Engineer: The site on our target, C-factor from Euteleosteomorpha, mixes acidic, basic and nonpolar side chains across helices and loops. A binder has to cover the greasy parts without burying a charge that has no partner. Ours is a nanobody, and both chains are numbered sequentially, without an antibody scheme.

The target is: MEVYETNVAGPFLLAKMFLPLLKKAADGNSEKHKGNTMSCRRAAIINISTLISSMEKCSETFHVAPMYAYRTSKAALNMLTCCLAEDFKTHNILVTAIHPGWVRTELGGTEAPLTTRDSVLSMVSVMSFLGNKDSGMLLDRQGNTIPW

The starting binder is: QVQLVETGGGLVQPGGSLRLSCTASGFPLRPYDMNWVRQAPGKGLEWLSGIIGYGESIYYADSVKGRFTISRDNAKNTLYLQMNSLQPDDTAVYFCAKPEFDQAVFRDLDGLGIWGQGTQVTVSS

Analyst: Every structure and change in binding here is predicted, and none is measured. Each mutant is built on and compared with the reference, meaning the best design so far.

Engineer: Tighter or looser binding after changing the binder's tyrosine 32 to phenylalanine, tyrosine 54 to lysine and phenylalanine 106 to isoleucine?

Analyst: Far looser, by prediction. In the reference, Tyr32 in CDR1 rests against target Gln142, Tyr54 in CDR2 covers target Ser122, Ser125 and Val126, and Phe106 in CDR3 meets target Pro113. The mutant has no reliable placement. A charge replacing the ring over that helix could be costly, but the replacements cannot be separated.

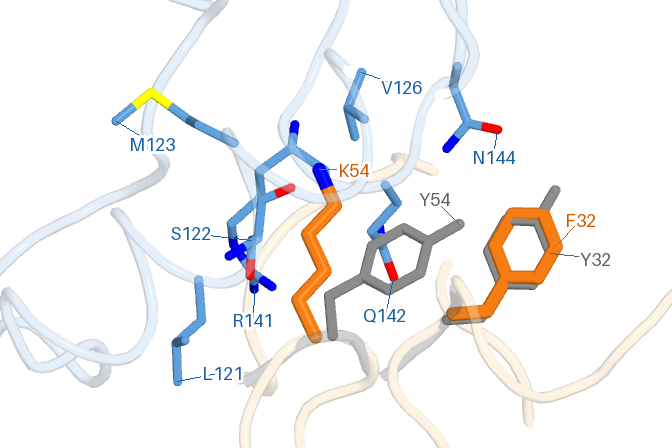
Tyrosine 54 to lysine and tyrosine 32 to phenylalanine are overlaid on the reference pose, with old side chains gray, new ones orange, and target residues including Ser122 and Gln142 blue. In every panel, a dashed line is a polar contact in that particular model; the text counts only contacts that most of the models share.

Engineer: Were the binder to carry glycine 55 to lysine, glutamate 100 to aspartate and aspartate 102 to isoleucine, how would it fare?

Analyst: Likely far worse than the reference, with no dependable pose. Gly55 and Glu100 only graze the target, whereas Asp102 forms a salt bridge with target Arg141 and a backbone hydrogen bond to target Asp140. Isoleucine cannot pair with that arginine, which may contribute.

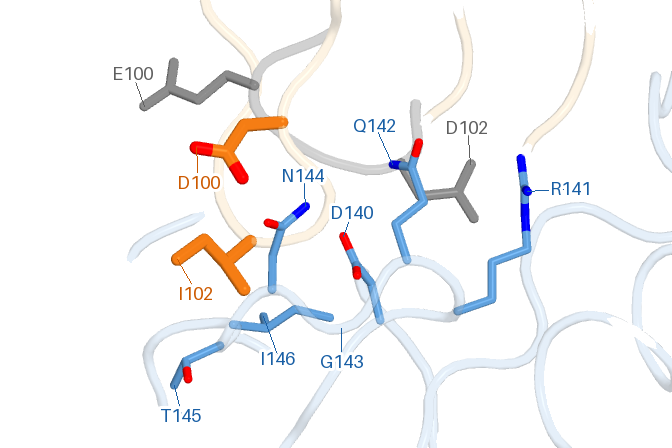
Aspartate 102 to isoleucine and glutamate 100 to aspartate are overlaid on the reference pose near target Arg141 and Asn144.

Engineer: Does glutamate 56 to leucine, with aspartate 102 to serine, improve recognition?

Analyst: No, predicted recognition worsens sharply. In the reference, Glu56 pairs with target Arg117 and Asp102 with target Arg141. No trustworthy complex emerges, but removing both acids plausibly leaves those arginines less well compensated.

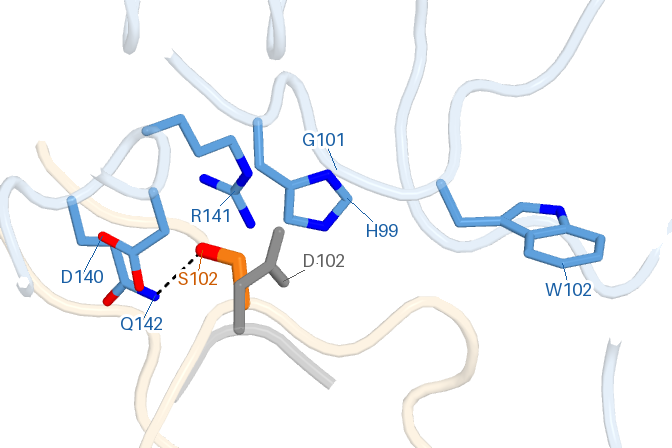
Aspartate 102 to serine is shown near target His99 and Arg141.

Engineer: What do isoleucine 52 to valine, proline 99 to glutamine and valine 105 to proline do to affinity?

Analyst: They raise predicted affinity greatly, and this mutant becomes the reference. Val52 keeps the contact with target Leu114 and adds Asp118. Pro105 lies against target Trp102, where valine had no lasting contact, while Gln99 loses proline's faint touch on target Gln142. CDR1 gains hydrogen bonds to target Gln142 and Asn144, although binder Asp33 and Asp102 lose backbone ones. The loops may have resettled together, so no single replacement earns the credit.

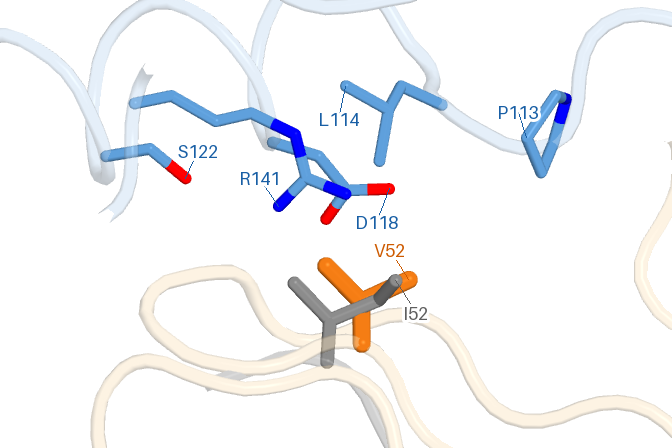
Isoleucine 52 to valine is shown beside target Leu114 and Asp118.

Engineer: Do glutamine 103 to phenylalanine and alanine 104 to tyrosine give the target a stronger partner?

Analyst: Yes, a stronger one in the model, and both are carried forward. Gln103 leaned on target Leu51, while Phe103 reaches target Val64. Position 104 only brushes target Trp102 and Pro113, before and after. An aromatic ring suits the nonpolar valine, though its contribution is not isolated.

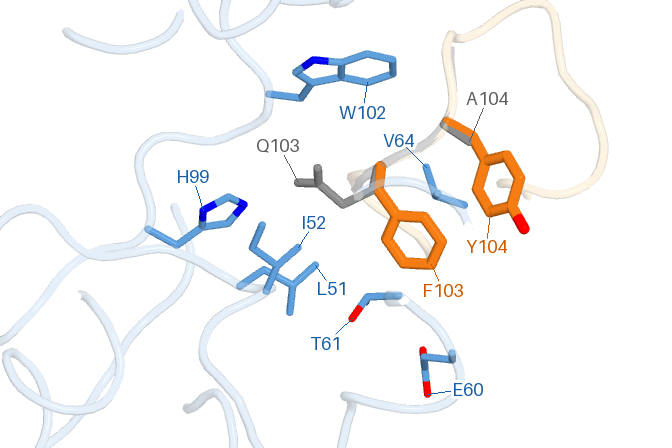
Glutamine 103 to phenylalanine and alanine 104 to tyrosine appear with target Leu51, Val64 and Trp102.

Engineer: Tighter or looser after valine 52 to alanine, phenylalanine 103 to tyrosine and arginine 107 to proline?

Analyst: Much looser, as computed, and without a credible pose. Alanine offers less surface to target Leu114 and Asp118, tyrosine adds a hydroxyl near target Val64, and proline cannot keep Arg107's salt bridge to target Glu111. Any of these could matter.

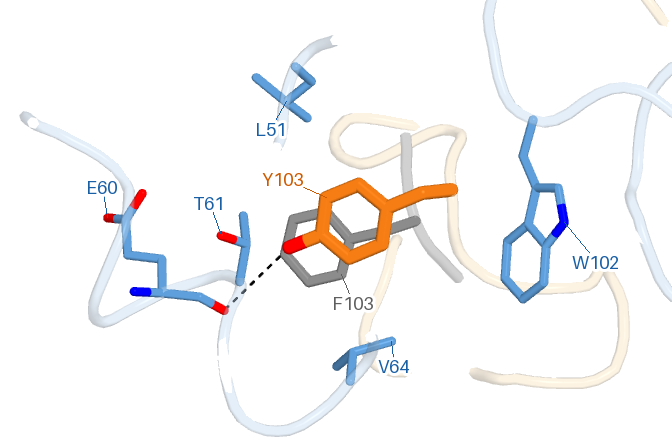
Phenylalanine 103 to tyrosine is shown near target Glu60 and Val64.

Engineer: How would the binder fare with tyrosine 54 to alanine, glycine 55 to methionine and glutamate 56 to glycine?

Analyst: Likely far worse. The replacements remove the ring lying on target Ser122, Ser125 and Gln142 and the acid paired with target Arg117, and add bulk where glycine skims the helix. I infer that CDR2 loses its fit, though the mutant's position is too uncertain to show it.

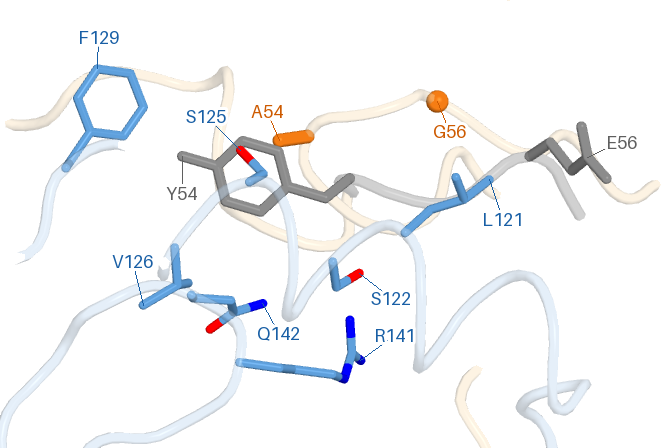
Tyrosine 54 to alanine and glutamate 56 to glycine appear with target Leu121, Ser122 and Ser125.

Engineer: Do phenylalanine 103 to tyrosine, proline 105 to tyrosine and phenylalanine 106 to proline improve recognition?

Analyst: No, modelled recognition worsens. Tyr103 trades target Val64 for Leu51, Thr61 and a hydrogen bond to Glu60. Tyr105 keeps target Trp102 and adds Glu111, and Pro106 still meets target Pro113. However, binder Arg107 loses its salt bridge to Glu111. That loss, or relocating a rigid proline within the loop, may outweigh the added contacts.

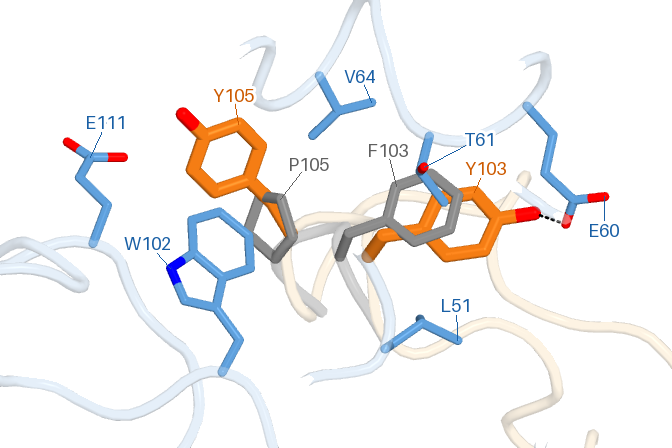
Phenylalanine 103 to tyrosine and proline 105 to tyrosine appear with target Glu60, Trp102 and Glu111.

Engineer: What do glutamate 56 to proline and phenylalanine 103 to tyrosine do to affinity?

Analyst: They leave predicted affinity about the same, so the reference stays. Pro56 gives up the salt bridge to target Arg117 and the backbone hydrogen bond to Asp118, yet nestles against both and Leu121. Tyr103 keeps target Val64 and hydrogen-bonds to Glu60, while binder Pro31 and Tyr59 lose hydrogen bonds. Gains may offset losses, and the Arg117 salt bridge seems dispensable in this combination.

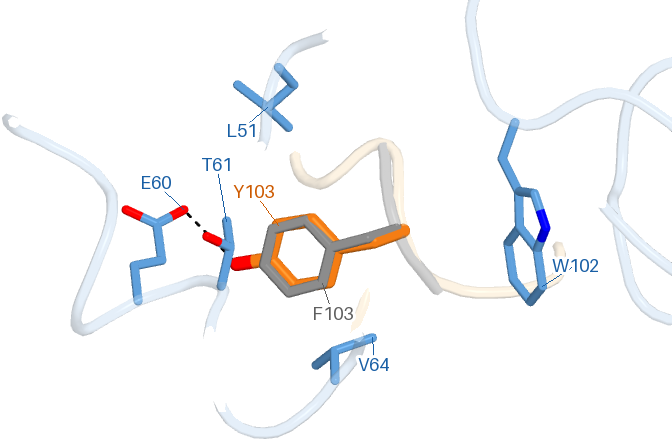
Phenylalanine 103 to tyrosine is shown among target Leu51, Glu60, Thr61 and Val64.

Engineer: Do arginine 30 to histidine, aspartate 102 to threonine and tyrosine 104 to arginine make a stronger partner?

Analyst: No, a weaker one is predicted. Thr102 loses aspartate's hydrogen bond to target His99 and salt bridge to target Arg141, and binder Arg107 parts from target Glu111. Positions 30 and 104 had only glancing contacts, so the missing acid is my main suspect.

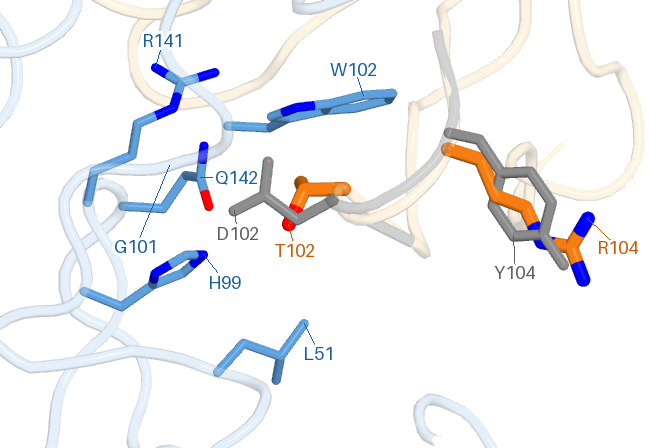
Aspartate 102 to threonine and tyrosine 104 to arginine appear with target His99, Trp102 and Arg141.

Engineer: Tighter or looser after valine 52 to alanine and phenylalanine 103 to arginine?

Analyst: Far looser is the prediction, with no convincing pose. Arginine brings a charge to where phenylalanine met target Val64, and alanine shortens the side chain against target Leu114 and Asp118. Both mutants with Ala52 fare very poorly, but neither isolates it.

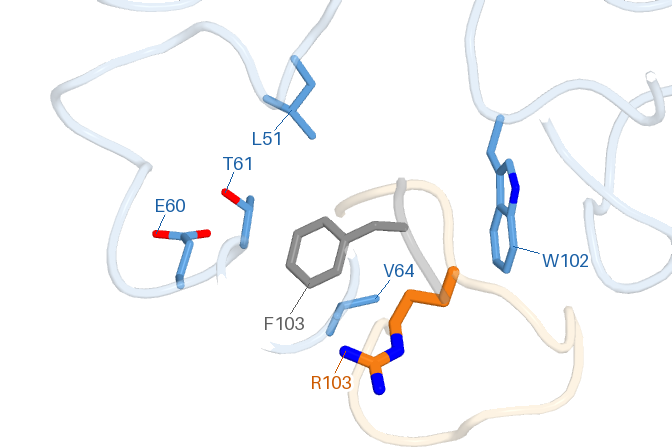
Phenylalanine 103 to arginine is overlaid on the reference pose near target Leu51 and Val64.

Engineer: Were the binder to carry proline 31 to glutamine and tyrosine 54 to phenylalanine, how would it fare?

Analyst: Likely worse than the reference. Gln31 keeps the backbone hydrogen bond to target Gln142 and exchanges proline's packing for another hydrogen bond. Phe54 stays on target Ser122 and Ser125 but leaves Gln142, and binder Asp102 loses its salt bridge. The tyrosine hydroxyl may help seat this region.

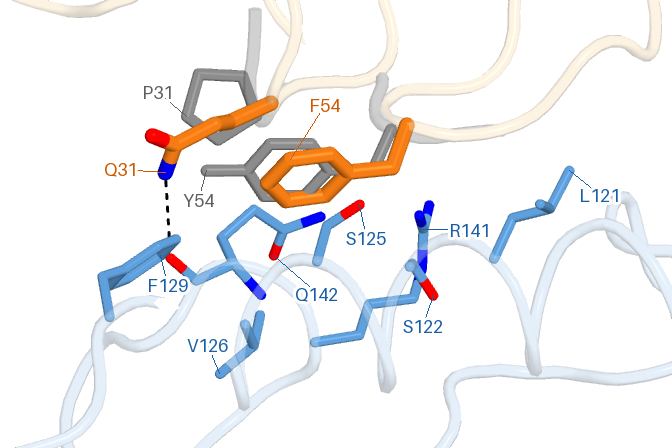
Tyrosine 54 to phenylalanine and proline 31 to glutamine appear with target Ser122, Ser125 and Gln142.

Engineer: Do arginine 30 to aspartate, glutamate 56 to arginine and phenylalanine 106 to leucine improve recognition?

Analyst: No, computed recognition worsens. Arg56 keeps the backbone hydrogen bond to target Asp118 but puts a positive charge beside target Arg117, probably turning attraction into repulsion. Binder Asp102 also loses its salt bridge. Leu106 still meets target Pro113, and position 30 loses only a faint contact.

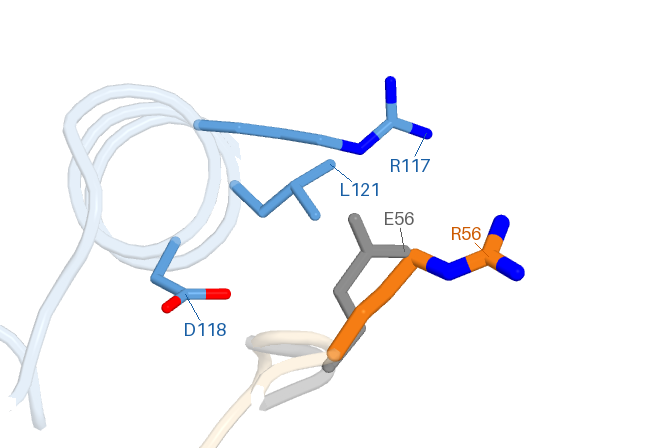
Glutamate 56 to arginine is shown beside target Arg117, Asp118 and Leu121.

Engineer: What happens to affinity with tyrosine 59 to tryptophan, aspartate 102 to tryptophan and tyrosine 104 to tryptophan?

Analyst: It is predicted to fall steeply. Position 59 touches target Arg104 and Pro113 but no longer hydrogen-bonds to either. Position 102 abandons target His99 and Arg141 for Leu51 and Glu60, position 104 stays marginal, and binder Arg107 loses its salt bridge. Bulk appears a poor substitute for matched polar groups.

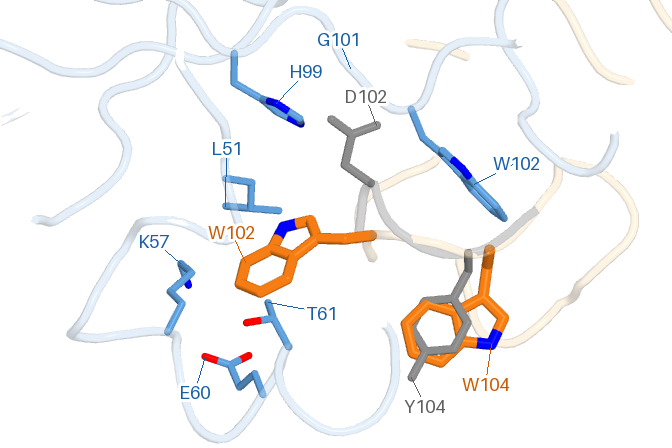
Aspartate 102 to tryptophan and tyrosine 104 to tryptophan appear with target Leu51, Glu60 and His99.

Engineer: Do valine 52 to isoleucine, phenylalanine 101 to serine and proline 105 to arginine make a stronger partner?

Analyst: Yes, a stronger one by prediction, and it becomes the reference. Arg105 gives up proline's contact with target Trp102 and takes over the salt bridge to target Glu111 from binder Arg107. Binder Asp102 gains a hydrogen bond to the backbone of target Trp102. Ile52, the starting residue again, keeps target Asp118 but not Leu114, and Ser101 sheds a slight touch on target Glu60. Better polar pairing along CDR3 may explain the gain.

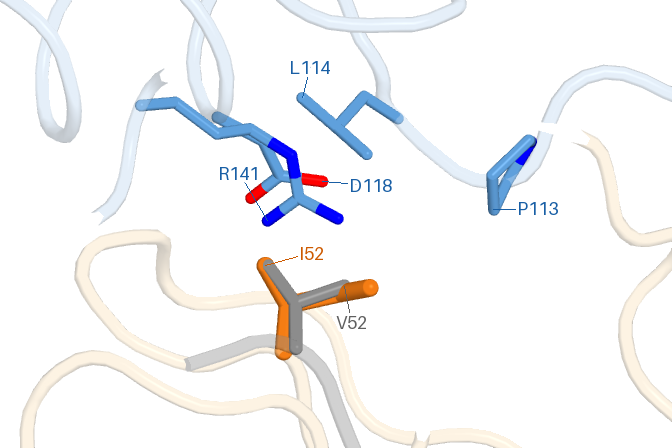
Valine 52 to isoleucine is shown near target Leu114 and Asp118.

Engineer: Tighter or looser after isoleucine 52 to lysine, glycine 55 to asparagine and glutamate 56 to arginine?

Analyst: Far looser in the prediction, with no reliable placement. Lysine could in principle pair with target Asp118, which Ile52 touches, but the site also holds Arg117 and Arg141. Added positive charge may be repelled there, and Asn55 may crowd the helix.

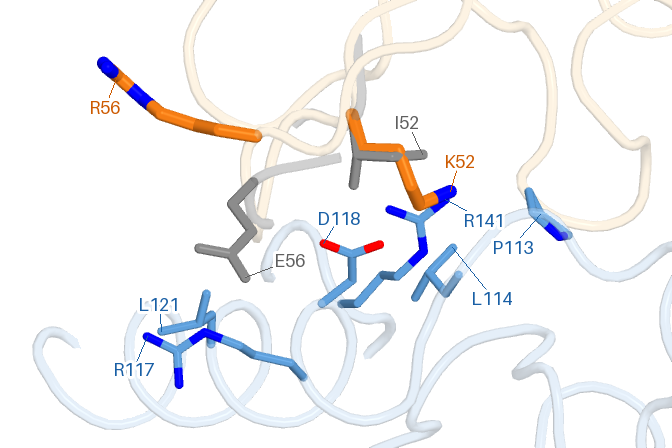
Glutamate 56 to arginine and isoleucine 52 to lysine are overlaid on the reference pose near target Arg117, Asp118 and Arg141.

Engineer: Which design ranks highest overall?

Analyst: The current reference, predicted to bind far better than the start, with a confidently modelled interface. It differs by Gln99, Ser101, Phe103, Tyr104 and Arg105, all in CDR3.

Its sequence is: QVQLVETGGGLVQPGGSLRLSCTASGFPLRPYDMNWVRQAPGKGLEWLSGIIGYGESIYYADSVKGRFTISRDNAKNTLYLQMNSLQPDDTAVYFCAKQESDFYRFRDLDGLGIWGQGTQVTVSS

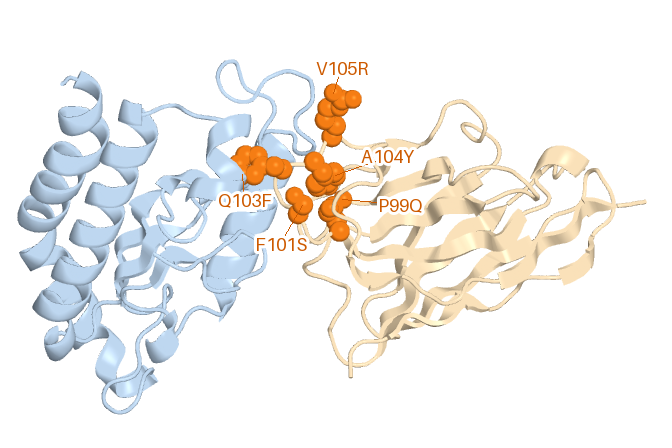
The whole complex shows the target in pale blue, the binder in pale orange and side chains differing from the start as orange spheres.

Engineer: So what does this target want from a binder?

Analyst: The predictions favor complementary charges: binder Asp33 and Asp102 against target Arg141, Glu56 against target Arg117, and a CDR3 arginine against target Glu111. They also favor Tyr54 along the target helix from Ser122 to Phe129, an aromatic ring at 103 among target Leu51, Ile52, Val64 and Trp102, and valine or isoleucine at binder position 52. Binder Tyr32, Ser57 and Tyr59 add hydrogen bonds to target Asn144, Asp118 and Arg104, respectively.

They disfavor replacing Asp102 or Tyr54, enlarging Gly55, putting alanine or lysine at 52, and putting arginine at 56 or 103, although Pro56 with Tyr103 is tolerated. Every mutant combines replacements, so each of these preferences remains an inference.